User: The target is the ParE-like toxin domain-containing protein from Cedecea sp. NFIX57.

Target sequence: MPRTNVVEAVPGLTLASPAPPACLSKANRQVMAFREGAHNYCQLKDRRQKGVLKINVGPFWRLFSRNNGESWVLMTHERYDTERKKKR

Starting antibody Fv, numbered sequentially along each chain: VH: QVQLVESGGGVVQPGRSLRLSCAASGFTLSSSVMHWVRQAPGKGLEWVAVMSWDTGFTDYVDSVKGRFTISRDNSKNTLYLQMNRLRAEDTAVYYCARLPWYTFSPDKVIIRFDEDVWGQGTTVTVSS VL: DIQMTQSPSSLSASVGDRVTITCRASQGIDDDLGWYQQKPGKAPKRLIYAASNLLSGVPSRFSGSGSGTEFTLTISSVQPEDFVTYYCLQDYSTKYTFGGGTKVEIK

This is the structural model for those sequences.
């Protein structure tokens, strides 16, 4: 029964802001599932670059990648909405 | 002692408006994800709207989008549902609920799934 | 929008029976699935979060399983107080969706 577990991001995952341990644990599972070939992502349209991907981590958190899942950033859904609209 | 109390239900004619209130005590609305959920007579539960903590993000079931507005008054710790252009199919018991998922707070980040709070419901009847 | 198809819509059981209720999501929702119980005239009560995690104070006869699109609530030995209605809820997107409900009736 873990009560004081420390959760660390898997390699290639960074956080835009602190996330709850359970949220980060779920984000880790989603990144690992992606690497094993799961279709747990949505590919966004981007005329300049393919591989702009999103994964939901519950209703209010997102994993965002601009490099076809080589690296991911965990952020709130509102920050994700801002970030996905930015021009590169 | 955490509590939600809805009010403002009643009988109204189609096309009219009604505002529901949900008074919260024992916790702060601005640090919680708040919802409206309704249940038509003899029917199942239908999620209606959400307001997230801090930023006031909102979302709605498609059948009420453009007609219903969820809002809050932090100074009164009260959540609202403004219901415009009411239809017969809006007839239901309306519940105010705190249905937490991972909440974001600068001071505390806590998973609180066992901290659901529901009001007792307020009845809205839309009929001629 | 994510649709939740819950089955059966009703079932009959005797005290002590094993009861199984199923929800299917129209798309993958990871484990973002809760189970609720609703007694007549009362607000719903969450029993299970994240598909399989029992909330504090919920009897151990309740269990949940599944991920992706298929989810199951099981009551291993149904008790008199369990003859009520159950709902699944997806909280994978900002627009939550309840299943249609399952009424568990005494045989």
């Amino acid at each position: 029964m873990p009560r004081t577990n420390v959760v660390e991001a898997v390699p290639g995952l960074t956080l835009a802001s602190p996330a709850p341990p359970a949220c980060l644990s779920k984000a880790n599972r989603q990144v690992m599932a992606f690497r094993e070939g799961a279709h747990n992502y949505c590919q966004l349209k981007d005329r300049r670059q393919k591989g702009v991907l999103k994964i939901n981590v519950g209703p209010f958190w997102r994993l965002f990648s601009r490099n076809n899942g080589e690296s991911w950033v965990l952020m709130t859904h509102e920050r994700y909405d801002t970030e996905r609209k930015k021009k590169r | 002692q955490v509590q939600l109390v809805e009010s403002g239900g009643g009988v109204v004619q189609p096309g009219r408006s009604l505002r529901l209130s949900c008074a919260a005590s024992g916790f702060t609305l601005s640090s919680s994800v708040m919802h409206w959920v309704r249940q038509a007579p003899g029917k199942g539960l239908e999620w209606v709207a959400v307001m997230s903590w801090d930023t006031g993000f909102t979302d709605y079931v498609d059948s009420v989008k453009g007609r219903f507005t969820i809002s809050r008054d932090n100074s009164k710790n009260t959540l609202y549902l403004q219901m415009n252009r009411l239809r017969a199919e809006d007839t239901a018991v309306y519940y105010c609920a705190r249905l937490p998922w991972y909440t974001f707070s600068p001071d505390k980040v806590i998973i609180r799934f066992d901290e659901d709070v529901w009001g007792q419901g307020t009845t809205v009847t839309v009929s001629s | 929008d994510i649709q939740m198809t819950q089955s059966p819509s009703s079932l009959s059981a005797s005290v002590g029976d094993r009861v199984t209720i199923t929800c299917r999501a129209s798309q993958g929702i990871d484990d973002d699935l809760g189970w609720y119980q609703q007694k007549p005239g009362k607000a719903p009560k969450r029993l299970i979060y994240a598909a399989s995690n029992l909330l504090s104070g919920v009897p151990s006869r309740f269990s949940g399983s599944g991920s992706g699109t298929e989810f199951t609530l099981t009551i291993s030995s149904v008790q008199p107080e369990d003859f009520v209605t159950y709902y699944c809820l997806q909280d994978y997107s900002t627009k939550y969706t309840f299943g249609g409900g399952t009424k568990v009736e005494i045989k």

Reply: All structures and binding effects here come from computation rather than measurement.

User: State whether VL D91T with VL Y96S is favourable for binding.

Reply: The pair looks neutral in the predictions, so the starting design remains the current lead. In CDR-L3, Asp91 grazes target Gly58 and Pro59, and Tyr96 rests against Pro59. Neither new residue keeps a steady contact, and VH Thr55 loses target Glu78. The contacts don't explain why these losses are tolerated.

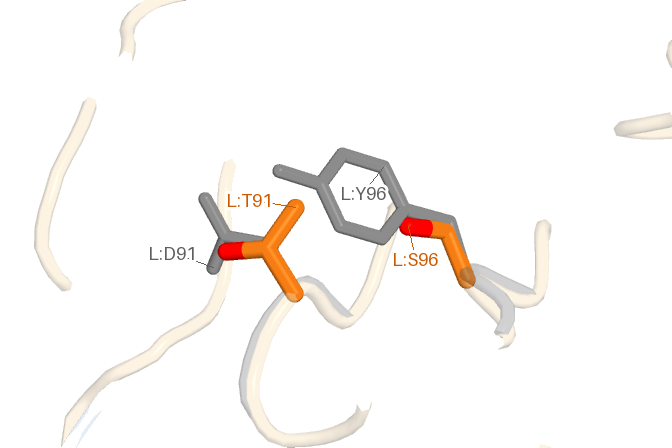
VL D91T and Y96S, with old side chains gray and new ones orange; target residues, blue in these close-ups, are too distant to appear here. Only one of the repeated predictions is pictured each time, with dashes for its possible hydrogen bonds; the description keeps to bonds found in a majority of the models.

User: Does the VL D31L mutant bind more tightly or more loosely than the current lead?

Reply: More loosely, as modelled. Asp31 in CDR-L1 forms salt bridges with target Lys26 and Arg29. Leucine cannot pair with those charges, which probably explains why the mutant has no reliable pose.

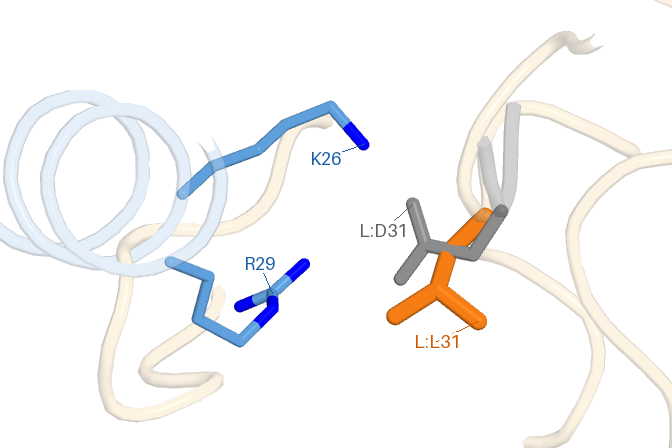
VL D31L overlaid on the earlier pose, beside target Lys26 and Arg29.

User: What does VL D30G do to binding?

Reply: It weakens predicted binding. Asp30 pairs with target Lys26 and lies against Gln30. Glycine removes the side chain and may make CDR-L1 more flexible; the resulting pose is uncertain.

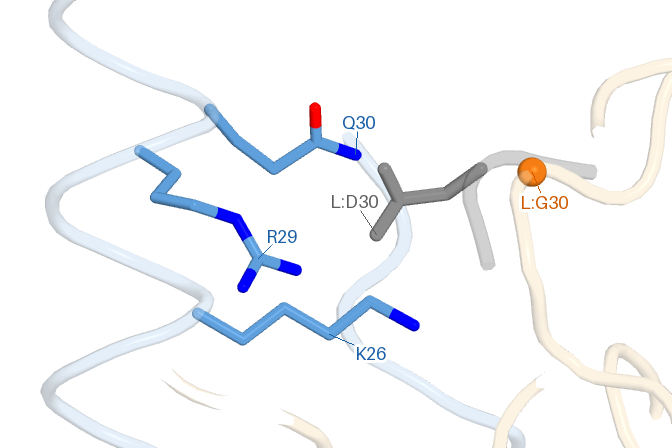
VL D30G with target Lys26, Arg29 and Gln30.

User: With VH Y102H and VL D30N, would the antibody lose grip?

Reply: Yes, its grip is expected to loosen. Tyr102 in CDR-H3 covers target Pro20, Ala22 and Cys23. Histidine is smaller and more polar, while asparagine at VL 30 gives up the salt bridge to target Lys26. No dependable pose emerges, and either replacement could be responsible.

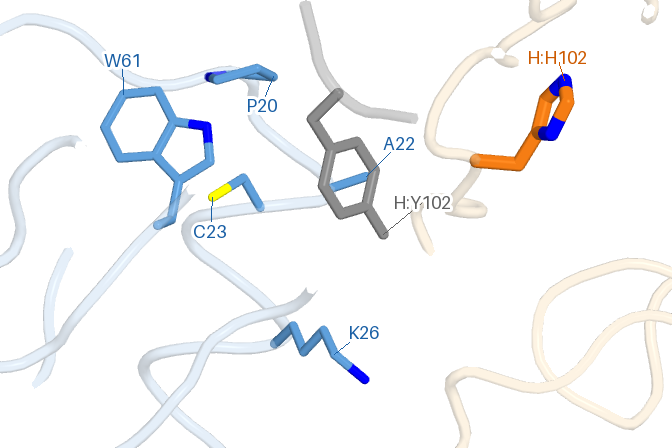
VH Y102H overlaid on the earlier pose, near target Pro20, Ala22 and Cys23.

User: Would VL D32H help or hurt the interaction?

Reply: Hurt, by prediction. Asp32 both pairs with target Lys26 and hydrogen-bonds to the backbone of Gly58. A bulkier ring without negative charge is unlikely to do both jobs, and the mutant cannot be placed with confidence.

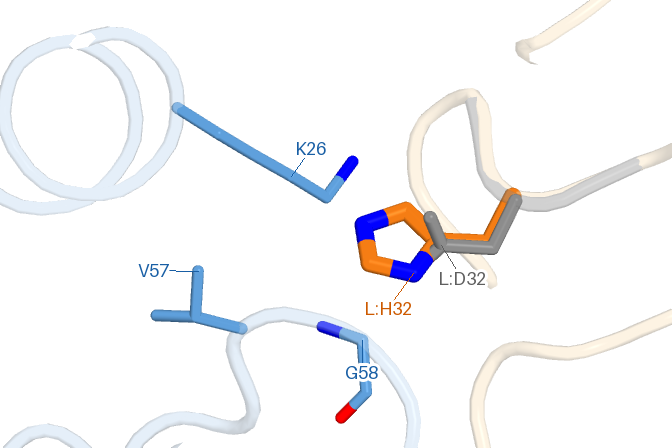
VL D32H overlaid on the earlier pose, beside target Lys26 and Gly58.

User: Is VL D31I favourable or unfavourable?

Reply: It is computed to be unfavourable, with an unresolved pose. Like leucine, isoleucine offers only hydrocarbon to target Lys26 and Arg29, suggesting that this position needs its charge, or at least polarity.

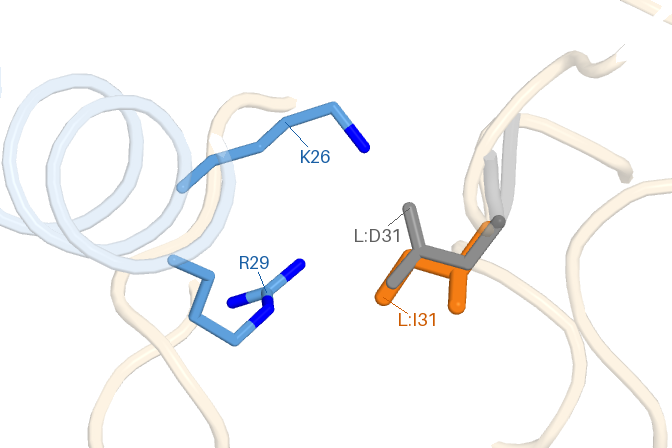
VL D31I overlaid on the earlier pose, with target Lys26 and Arg29.

User: Does VL Y96M bind more tightly or more loosely than the current lead?

Reply: More loosely, the predictions say, with no trustworthy pose. Flexible methionine replaces the ring that meets target Pro59. Yet serine here is tolerated alongside VL D91T, so losing the ring is not a complete explanation.

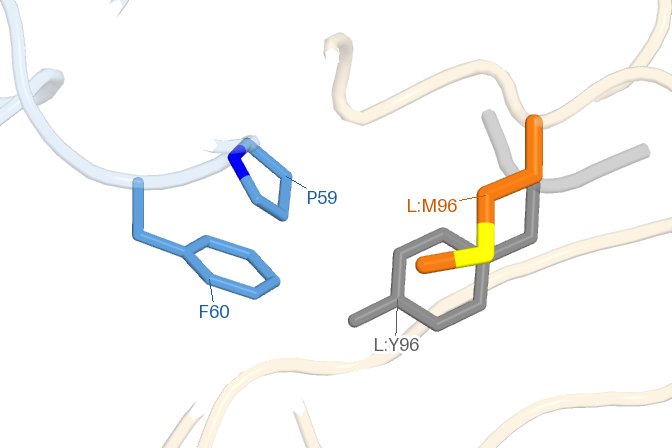
VL Y96M near target Pro59 and Phe60.

User: How does VH V109F affect binding?

Reply: Predicted binding holds steady. Val109 in CDR-H3 has no lasting contact, whereas phenylalanine reaches target Pro18, Ala19 and Pro20. Touching this patch apparently adds little, and the replacement is not kept.

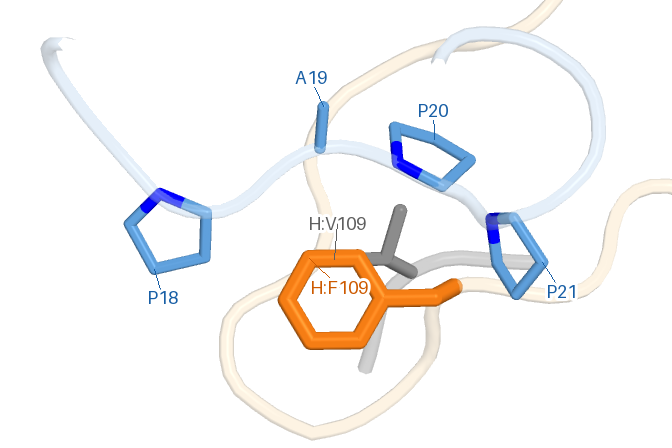
VH V109F beside target Pro18, Ala19 and Pro20.

User: Would the VH Y102L mutant lose grip?

Reply: Yes, its modelled grip loosens and its pose becomes doubtful. Leucine is hydrophobic but lacks tyrosine's flat ring and hydroxyl. Target Pro20, Ala22 and Cys23 may need the broader surface.

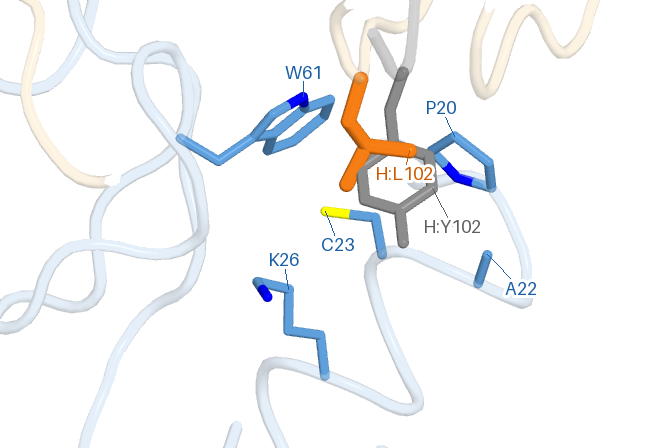
VH Y102L with target Pro20, Ala22 and Cys23.

User: Would VL D30L help or hurt?

Reply: Neither, as computed, so the current lead stands. The pose shifts, and leucine meets target Asn40 in place of aspartate's partners, Lys26 and Gln30. The new contact may offset the lost salt bridge, which glycine could not do.

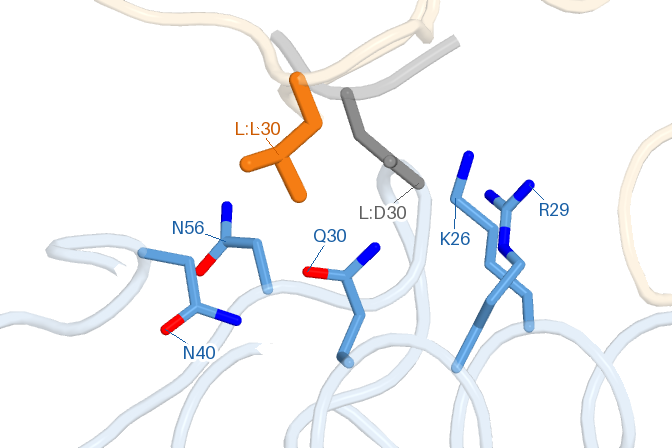
VL D30L among target Lys26, Gln30 and Asn40.

User: State whether VH W53F with VH F57Y is favourable.

Reply: Unfavourable, according to the predictions. In CDR-H2, Trp53 leans on target Phe60, and Phe57 on His77. One ring shrinks and the other gains a hydroxyl, but without a credible pose or single mutants, the cause stays open.

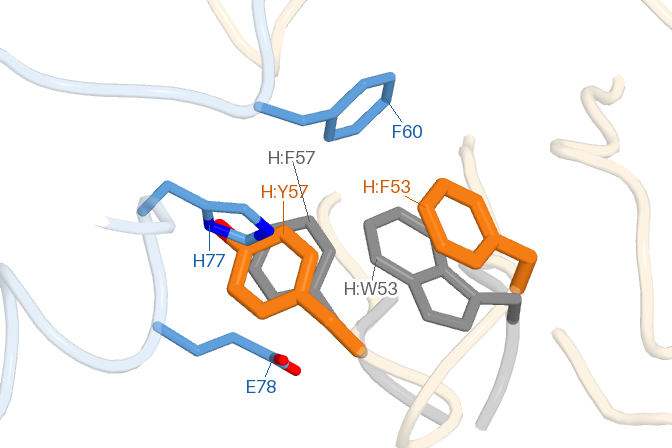
VH W53F and F57Y near target Phe60, His77 and Glu78.

User: Does VH V109M bind more tightly or more loosely than the current lead?

Reply: It is expected to bind about as well, and is not adopted. Like valine, methionine makes no steady target contact, which fits a peripheral position.

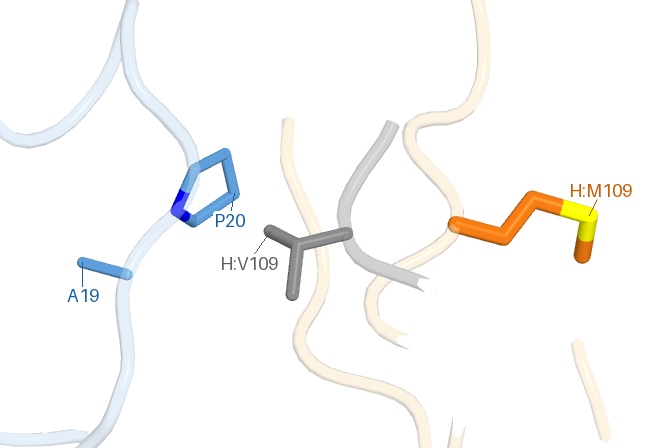
VH V109M near target Ala19 and Pro20.

User: What does VH S52N do to binding?

Reply: It strengthens predicted binding, and this mutant becomes the current lead. Ser52 in CDR-H2 only brushes target Glu78, while the longer asparagine also skims Phe60 and His77. It may fill the space better, though such light contacts explain little, and VL Asp31 loses its salt bridge to target Arg29.

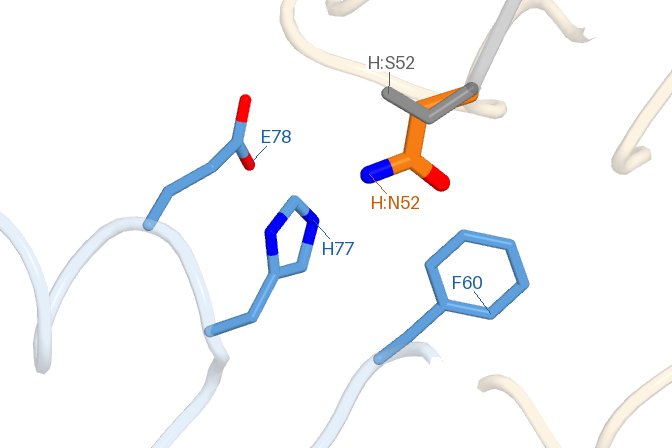
VH S52N with target Phe60, His77 and Glu78.

User: If VH I110Y and VL Y92N were added, would the antibody lose grip?

Reply: No, its grip is predicted to tighten, and both join the current lead. Neither residue at VH 110 steadily touches the target. VL Asn92 keeps tyrosine's backbone hydrogen bond to target Asn56 and trades ring packing for a side-chain hydrogen bond.

In CDR-L1, Asp31 regains target Arg29, Asp32 bonds to the backbone of target Gly58, and Gly28 forms a backbone-to-backbone hydrogen bond with target His39. The smaller amide may let VL settle better, but the two replacements cannot be credited separately.

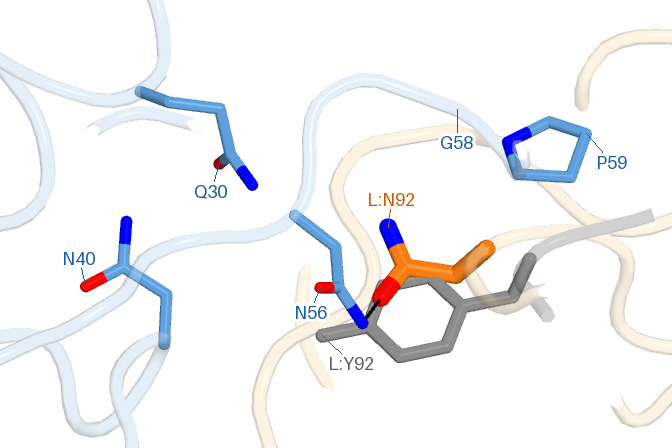
VL Y92N near target Asn56, Gly58 and Pro59.

User: Would VH F57L help or hurt?

Reply: Help, as modelled, and it is carried into the current lead. Phenylalanine lies against target His77 alone, whereas leucine nestles among Phe60, His77 and Glu78. A compact, branched side chain seems to fit this corner better than a flat ring.

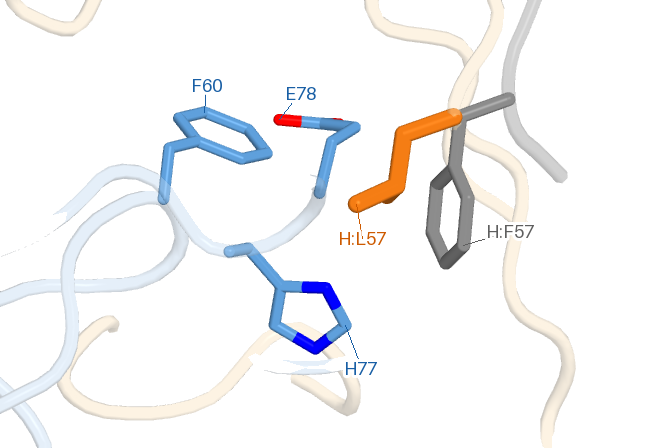
VH F57L among target Phe60, His77 and Glu78.

User: Is VH L57S with VH L99F favourable or unfavourable?

Reply: Strongly unfavourable in the predictions. Serine loses target Phe60 and only grazes His77 and Glu78, while position 99 in CDR-H3 has no steady contact before or after. VH Trp101 slips off target Lys26, VL Thr94 leaves target His77, and VH Asp54 approaches the like-charged target Glu78. Lost leucine packing is a plausible cause, but the bulkier Phe99 could also disturb its loop.

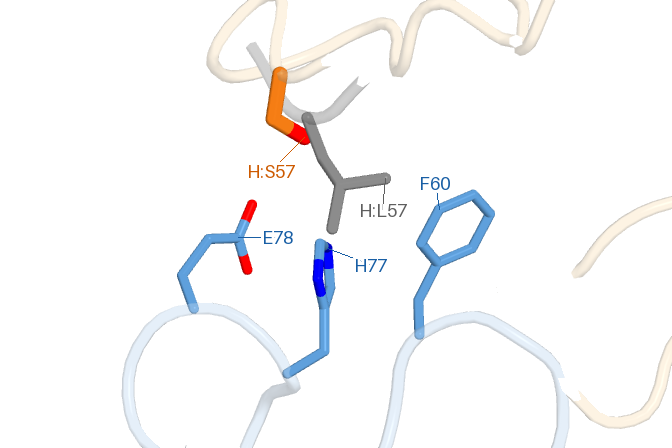
VH L57S with target Phe60, His77 and Glu78.

User: Does VH T55S with VL T94R bind more tightly or more loosely than the current lead?

Reply: Far more loosely, by prediction. Serine loses Thr55's hydrogen bond and packing with target Glu78, and VH Asp54 again nears that acid. Arg94 keeps threonine's contacts with target Phe60 and His77 and adds a hydrogen bond to His77, but brings positive charge close to Arg62.

VH Phe104 gains target Cys23, yet VL Asp31 loses target Arg29 and VL Asn92 loses its backbone bond to target Asn56. Repulsion and lost bonds probably outweigh the gains, though neither replacement is tested alone.

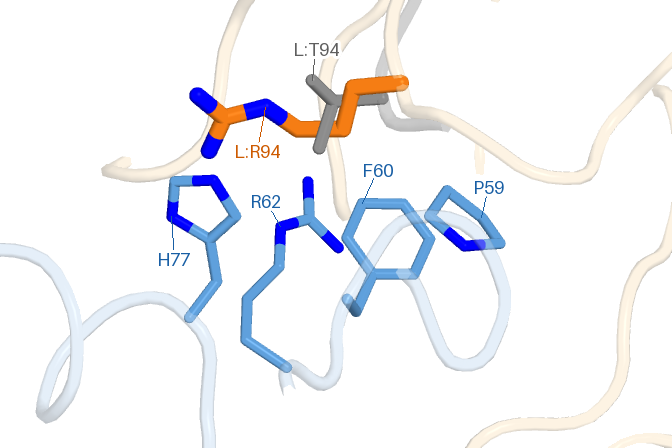
VL T94R near target Phe60, Arg62 and His77.

User: Which design is best overall?

Reply: The one carrying VH S52N, F57L and I110Y with VL Y92N. It is predicted to bind far better than the start, with a moderately confident interface.

Final sequence: VH: QVQLVESGGGVVQPGRSLRLSCAASGFTLSSSVMHWVRQAPGKGLEWVAVMNWDTGLTDYVDSVKGRFTISRDNSKNTLYLQMNRLRAEDTAVYYCARLPWYTFSPDKVYIRFDEDVWGQGTTVTVSS VL: DIQMTQSPSSLSASVGDRVTITCRASQGIDDDLGWYQQKPGKAPKRLIYAASNLLSGVPSRFSGSGSGTEFTLTISSVQPEDFVTYYCLQDNSTKYTFGGGTKVEIK

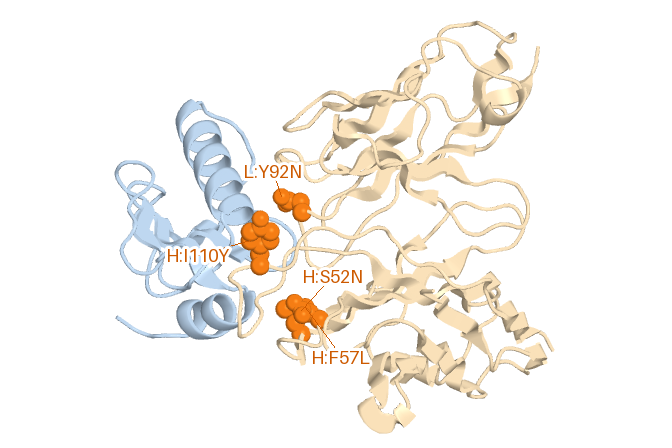
The final complex, with the target pale blue, the binder pale orange and changed side chains as orange spheres.

User: What does this target want from a binder?

Reply: The predictions favour acids facing target Lys26 and Arg29, especially VL Asp31 and Asp32. VL Asp30 joins them, though leucine is tolerated there with a shifted pose.

They also favour close packing around target Pro59 and Phe60, supplied by VH Val33, Asn52 and Trp101 and by VL Thr94 and Tyr96. VH Leu57 spans target Phe60, His77 and Glu78, and VH Tyr102 covers target Ala22. Small polar side chains add hydrogen bonds: VH Thr55 to target Glu78, and VL Asn92 to target Asn56. VH 109 seems to matter little.

The predictions argue against hydrophobic residues at VL 31, histidine at VL 32, glycine at VL 30, methionine at VL 96 and leucine at VH 102. Less certainly, since the evidence comes from paired replacements, they disfavour shrinking VH 55 or 57 to serine and placing like charges near target Arg62 or Glu78.